Nanobody variants against the putative alkaline shock family protein YloU

The target was the putative alkaline shock family protein YloU from Anaerolineaceae: MDEYADTKGKTTIDPGVLIKIAKLTALSVPGVSKMAPGIHSVDNLVKKNYAQGVRIEVENNTVYADLYLVLKNHVDLFKTGQTVQKKVSRAITEMVGMDVGKINVHIEDIDYSKEETA

The starting binder was a nanobody (VHH), numbered sequentially along its chain: QVQLVESGGGLVQAGGSLRLSCAASGLTKIILLMAWFRRAPGKEREFVAAIEWSGGKTYYADSVKGRFTISRDHAKNTVSLQMNSLRPEDTAVYYCAAAVTIDNGPDDDADRYNYWGQGTRVTVSA

Structure prediction before any mutation:
Amino acid sequence: MDEYADTKGKTTIDPGVLIKIAKLTALSVPGVSKMAPGIHSVDNLVKKNYAQGVRIEVENNTVYADLYLVLKNHVDLFKTGQTVQKKVSRAITEMVGMDVGKINVHIEDIDYSKEETA
Amino acid sequence: QVQLVESGGGLVQAGGSLRLSCAASGLTKIILLMAWFRRAPGKEREFVAAIEWSGGKTYYADSVKGRFTISRDHAKNTVSLQMNSLRPEDTAVYYCAAAVTIDNGPDDDADRYNYWGQGTRVTVSA
Repeated sequence: MDEYADTKGKTTIDPGVLIKIAKLTALSVPGVSKMAPGIHSVDNLVKKNYAQGVRIEVENNTVYADLYLVLKNHVDLFKTGQTVQKKVSRAITEMVGMDVGKINVHIEDIDYSKEETA
Repeated sequence: QVQLVESGGGLVQAGGSLRLSCAASGLTKIILLMAWFRRAPGKEREFVAAIEWSGGKTYYADSVKGRFTISRDHAKNTVSLQMNSLRPEDTAVYYCAAAVTIDNGPDDDADRYNYWGQGTRVTVSA
């Protein structure tokens, strides 16, 4: 008898693990420069659900995330953000085995460093 | 924060045309999507049209396809709605909206949009 998925559901995932997975996955996407230097609310600092441009909430084994990014110059912002959203959702599902409810991508700035002189 | 100001509303006879404009200012956020919604008296707010800011791809409600055209002007930070062949049922307050996030919601869902203008009234007389 294999109730493998049900018995494994007792695992409580540290939000820090989810934050790290989301951050590293987002940074792996071509066109992403860095995670945005976030504006922290007092609430985020107390709850440990936010670090370095990633905010995580988990409800009923379902992950909700906000990603705050700085993108490189000369990329399609909308499509790059969608790629991040899709890859992070896939990483959480495949690496952690949790459902994904919503992944919001916030593009906070454009990184112009390495820009050719005009 | 991003501020949206609509203009161009007014009274027009059926069959006529109007051009609405929406100016975006306070550019502390990068705009990804701009849209027009409308609310007729006694009705729920409904989607009219949207445009991807960088890519220019457009989306229209079925009720306005072929009559309305959404466009954007990067230099002026404006989005416009050209409304042709107007009908009395187009009478509404028209709202400009902007999305600064990428989320899972459909582009015609009002909850998709982060910033809203105060609206401009369009009245189409028979």

All structures and binding changes described here are computational predictions rather than experimental observations.

The first variant carried I30V in CDR1, where the binder's isoleucine lay against target I107, D109 and I110. The replacement was predicted to be deleterious, and the starting design remained the baseline. No reliable binding pose was obtained, but since valine is only a methylene group smaller, the result suggested that this patch needed the reach of isoleucine.

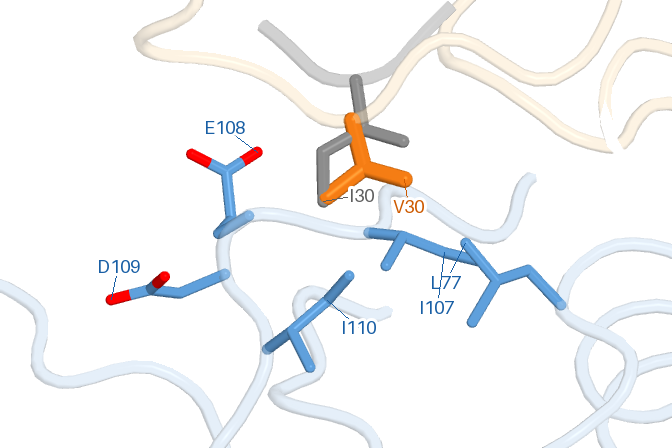
Binder replacement I30V, with the old side chain in gray, the new one in orange, and target residues including I107, D109 and I110 in blue. Throughout, dashed lines are the polar contacts of just the one model drawn; the description keeps to bonds found in a majority of the models.

I102V shortened a CDR3 residue that contacted target F78, G81 and Q82 and formed a backbone-to-backbone hydrogen bond with target V105. The calculation strongly favored this variant, which became the baseline. Valine kept all of these interactions, and binder N104 gained a hydrogen bond to the backbone of target G101. The smaller branched side chain probably fitted better against the helix at G81, letting the loop settle along the neighboring strand.

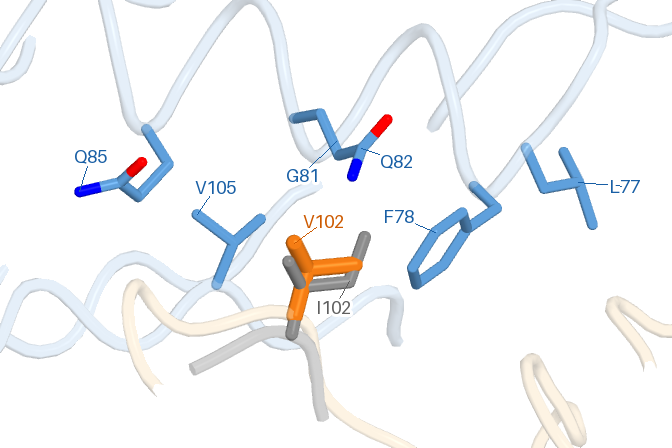
Binder replacement I102V with target F78, G81, Q82 and V105.

T101M replaced a CDR3 threonine that rested on target H106. It was disfavored and was not retained. Methionine touched target N104 as well as H106, but contacts shifted elsewhere: CDR1 gained some, while binder E52, D103 and N104 lost their packing against target F78, N104 and Q85, respectively. The long side chain may have been accommodated at the expense of its neighbors.

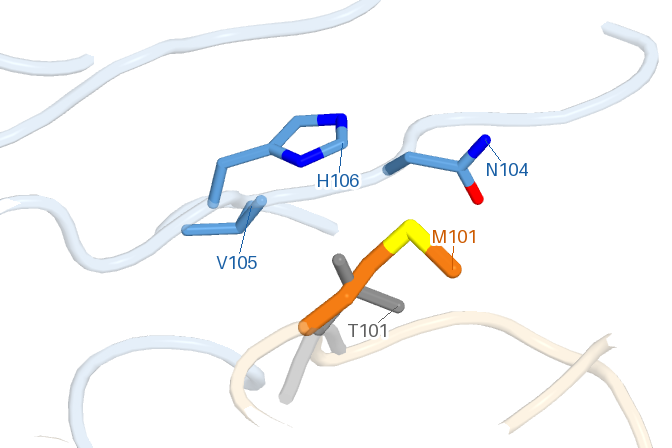
Binder replacement T101M with target N104, V105 and H106.

I30R put arginine in place of the binder isoleucine that contacted target I107, D109 and I110. This was predicted to be strongly deleterious, and the complex could not be modelled with confidence. Although target E108 and D109 offered negative charge nearby, nonpolar packing against the two target isoleucines seemed to matter more.

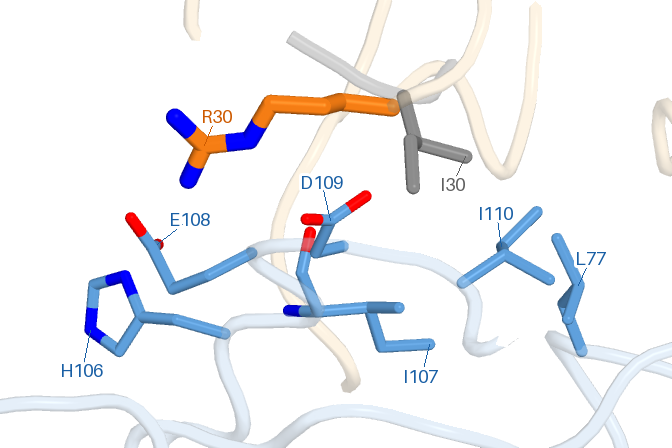
Binder replacement I30R, superimposed on the baseline pose, with target I107, E108, D109 and I110.

In the baseline, binder N104 touched target Q85 and hydrogen-bonded to the backbone of target G101 and I103. Its replacement, N104T, was strongly disfavored and gave no dependable pose. Threonine is also polar, but its short, branched side chain probably could not reproduce the reach and hydrogen bonding of the asparagine amide.

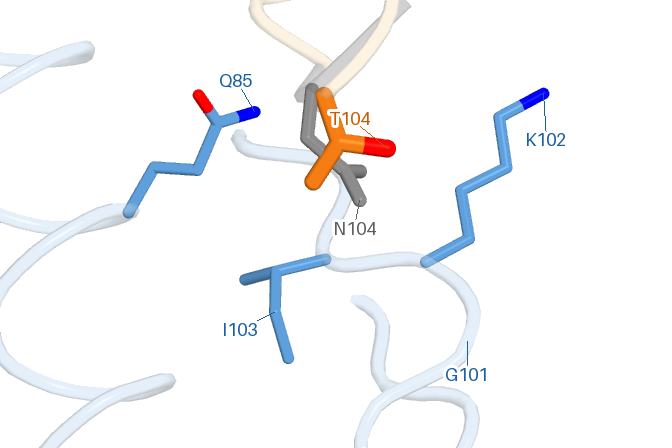
Binder replacement N104T with target Q85, G101, K102 and I103.

V102N introduced an amide at the binder position that sat against target F78, G81 and Q82 and paired with the backbone of target V105. The predicted effect was strongly deleterious, so valine stayed. The pose was uncertain, but burying a polar group in a site suited to valine would be expected to cost hydration without supplying adequate hydrogen-bond partners.

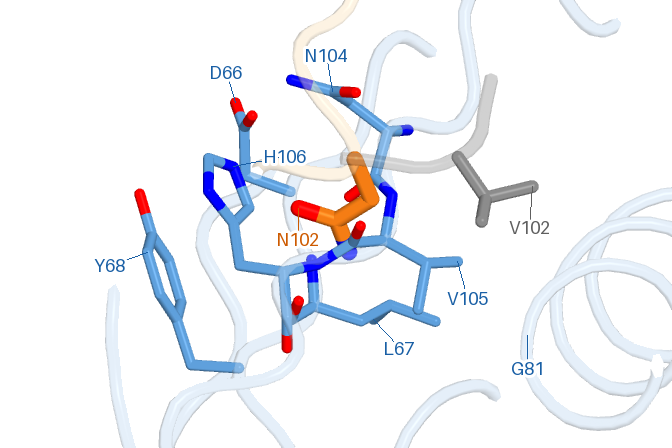
Binder replacement V102N, overlaid on the baseline pose, with target residues including G81, N104, V105 and H106.

D103T exchanged a CDR3 aspartate that lay against target K102 and N104. It was predicted to be beneficial, and the baseline became I102V+D103T. Threonine formed hydrogen bonds with target N104 and the backbone of target I103. Its hydroxyl can donate a hydrogen bond, which a charged carboxylate cannot, and this probably served the strand better than a negative charge beside target K102.

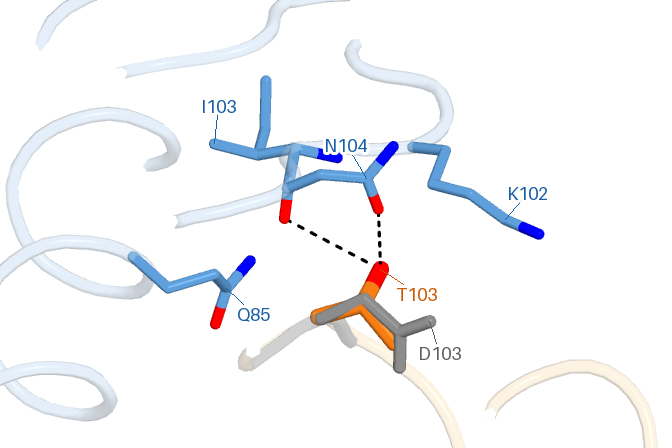
Binder replacement D103T with target Q85, K102, I103 and N104.

L32G removed a CDR1 side chain that contacted target I107. The calculation strongly disfavored it and could not place the binder reliably. Loss of hydrophobic packing was a likely cause, perhaps compounded by the flexibility that glycine gives a loop.

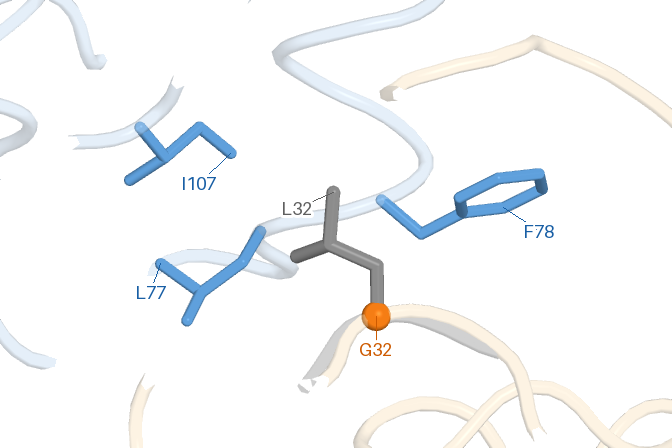
Binder replacement L32G, superimposed on the baseline pose, with target L77, F78 and I107.

K29R altered a CDR1 lysine that had no persistent contact with the target. The replacement was predicted to be neutral and was not carried forward. Arginine only grazed target H106 and E108, and binder N104 lost a hydrogen bond to target Q85. Exchanging one positive side chain for another at the rim apparently mattered little.

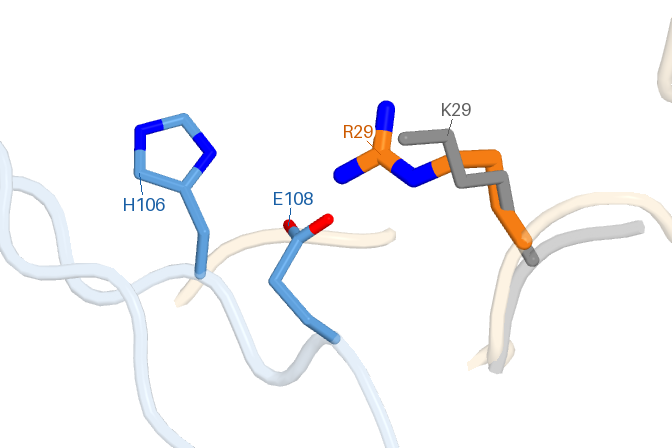
Binder replacement K29R with target H106 and E108.

T101D placed a carboxylate where the binder's threonine met target H106. This variant was strongly disfavored. Aspartate still touched H106, while binder N104 lost its packing on target Q85, and binder L32 and T103 gained interactions with target F78 and Q85, respectively. These shifts did not explain so large an effect, although partial burial of a charge may have contributed. Together with T101M, the result pointed to a preference for a small, uncharged residue.

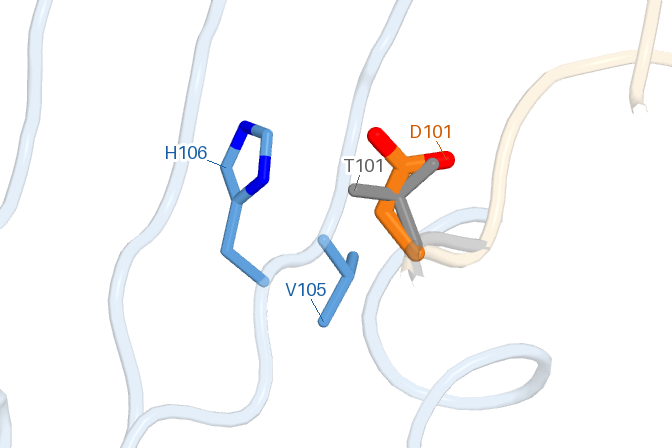
Binder replacement T101D with target V105 and H106.

V102H substituted an imidazole ring for the binder valine seated against target F78, G81 and Q82. It was predicted to be highly deleterious, and no trustworthy pose emerged. With isoleucine and asparagine also inferior to valine, the site appeared to be both tight and intolerant of polar groups.

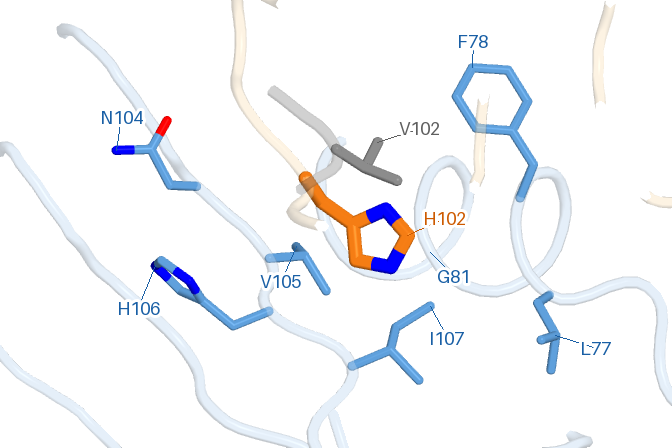
Binder replacement V102H, overlaid on the baseline pose, with target residues including L77, F78, G81 and V105.

R112G removed a CDR3 side chain that only brushed target F78. The calculation disfavored the change. Glycine made no lasting target contact, and binder T103 lost its hydrogen bond to target N104, although the backbones of binder V102 and T103 gained bonds to target Q85. Given how little the arginine touched the target, its contribution may have been to maintain the shape of CDR3.

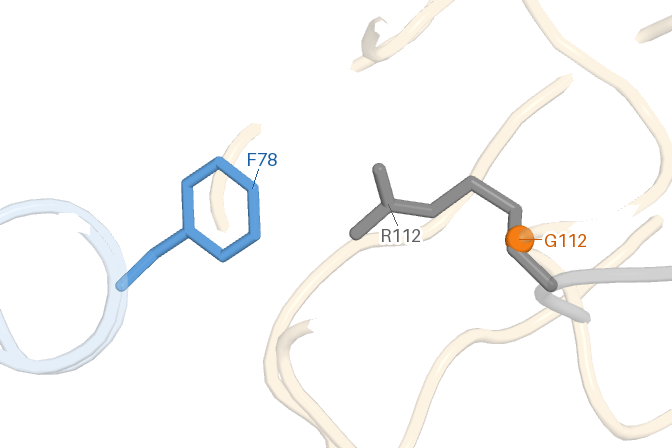
Binder replacement R112G with target F78.

E52W replaced a CDR2 glutamate that lay against target F78 and near the like charge of target D76. The outcome was predicted to be neutral, leaving the baseline unchanged. Tryptophan contacted target F78, K79 and Q82, and other binder residues gained contacts, but binder N104 no longer packed against target Q85. Any benefit from the broader surface and the removal of charge repulsion may have been offset by the cost of fitting a bulky ring.

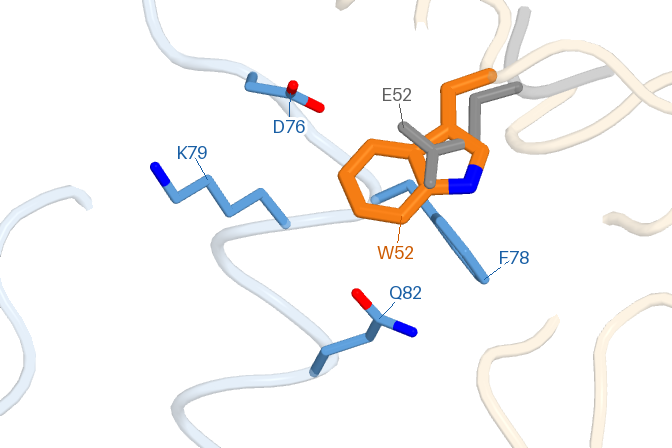
Binder replacement E52W with target D76, F78, K79 and Q82.

E52D shortened the same binder glutamate beside target F78 and D76 while keeping its charge. This replacement was favored, and the baseline became I102V+D103T+E52D. Aspartate still touched F78 and remained close to D76. In addition, binder L32 and D107 now packed against target F78, and binder T101 against target N104. Because the like charges persisted, the predicted gain more plausibly came from a shorter side chain allowing the surrounding loops to close around F78.

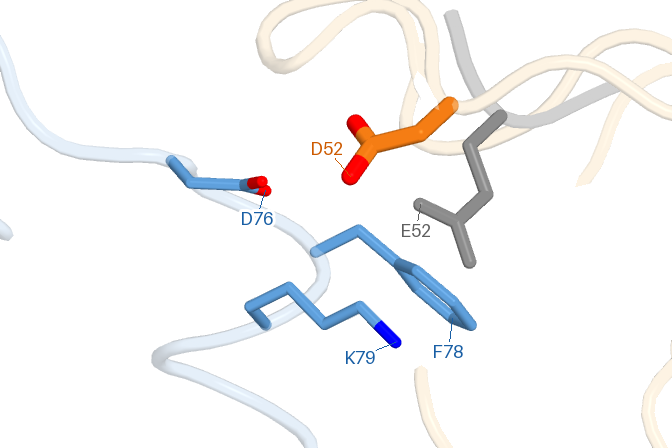
Binder replacement E52D with target D76, F78 and K79.

Y59L changed a CDR2 tyrosine in marginal contact with target F78. The calculation neither favored nor disfavored it, and tyrosine was kept. Leucine had no consistent contact with the target, and CDR3 gained some interactions while losing others, which suggested that this position was peripheral.

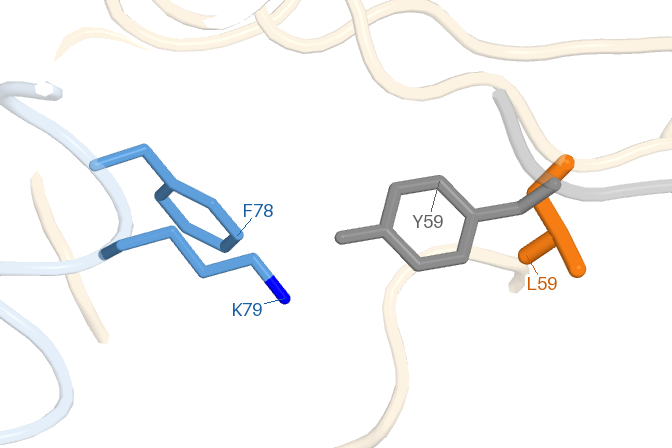
Binder replacement Y59L with target F78 and K79.

L32N replaced the binder leucine that by then contacted target L77, F78 and I107. It was predicted to be strongly deleterious, with no well-defined pose. Asparagine is close to leucine in size but polar, so this result and L32G together implied that the patch required a hydrophobic side chain.

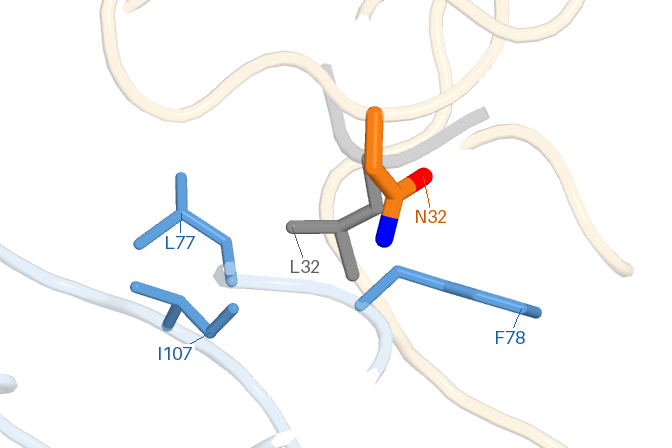
Binder replacement L32N with target L77, F78 and I107.

N104G removed the side chain of the binder asparagine that touched target K102 and hydrogen-bonded to target Q85 and the backbone of target G101 and I103. The variant was strongly disfavored. Glycine made no stable target contact, and the changes spread to the other loops: binder I30 lost target I107, binder S54 lost its bond to the target L77 backbone, and binder D52 traded packing on F78 for contact with target D76 and bonds to the L77 and F78 backbone. As N104T had also suggested, the amide probably anchored CDR3 and helped orient the binder.

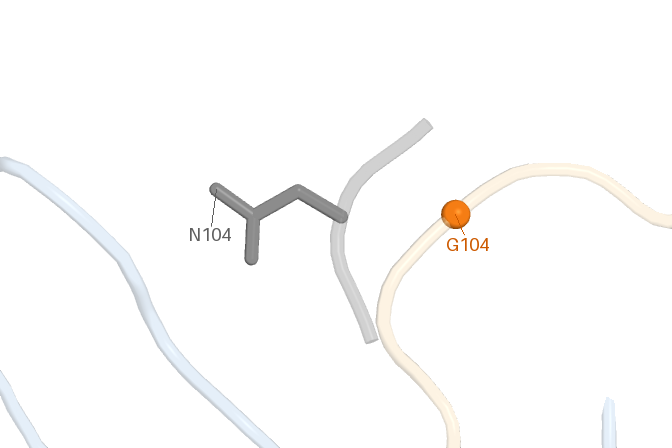
Binder replacement N104G, with the baseline binder superimposed on the variant's pose.

The best design overall was I102V+D103T+E52D, which was strongly favored over the starting nanobody and had a confidently predicted interface. Its sequence was: QVQLVESGGGLVQAGGSLRLSCAASGLTKIILLMAWFRRAPGKEREFVAAIDWSGGKTYYADSVKGRFTISRDHAKNTVSLQMNSLRPEDTAVYYCAAAVTVTNGPDDDADRYNYWGQGTRVTVSA

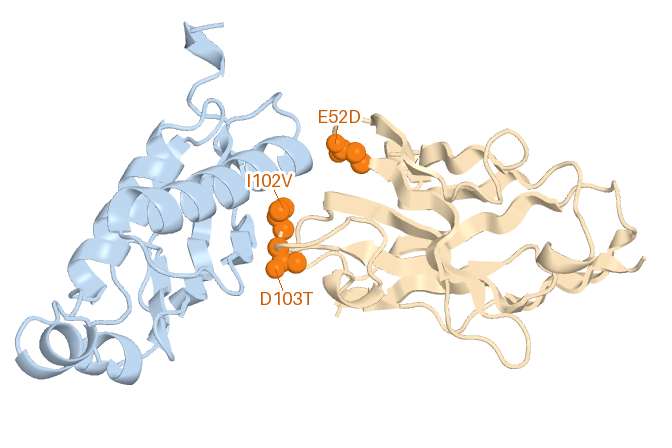
The final complex, with the target in pale blue, the binder in pale orange, and side chains that differ from the start as orange spheres.

Taken together, the predictions favored a binder that enclosed target F78 and laid CDR3 along the target strand around I103 to V105. In CDR3 they favored a compact, nonpolar valine at binder position 102 against the helix, small uncharged threonines at 101 and 103, and an asparagine at 104 whose amide could reach the target backbone. In CDR1 they favored full-sized aliphatic side chains, with I30 against target I107 and I110 and L32 against target L77, F78 and I107. At binder position 52, short aspartate was preferred to glutamate or tryptophan, whereas positions 29 and 59 tolerated the replacements tried. The calculation disfavored smaller or polar residues at binder positions 30 and 32, length or negative charge at 101, bulk or polarity at 102, loss of the amide at 104, and glycine at 112. Close fit and well-placed hydrogen bonds appeared to count for more in predicted binding than the extra contacts of a larger side chain.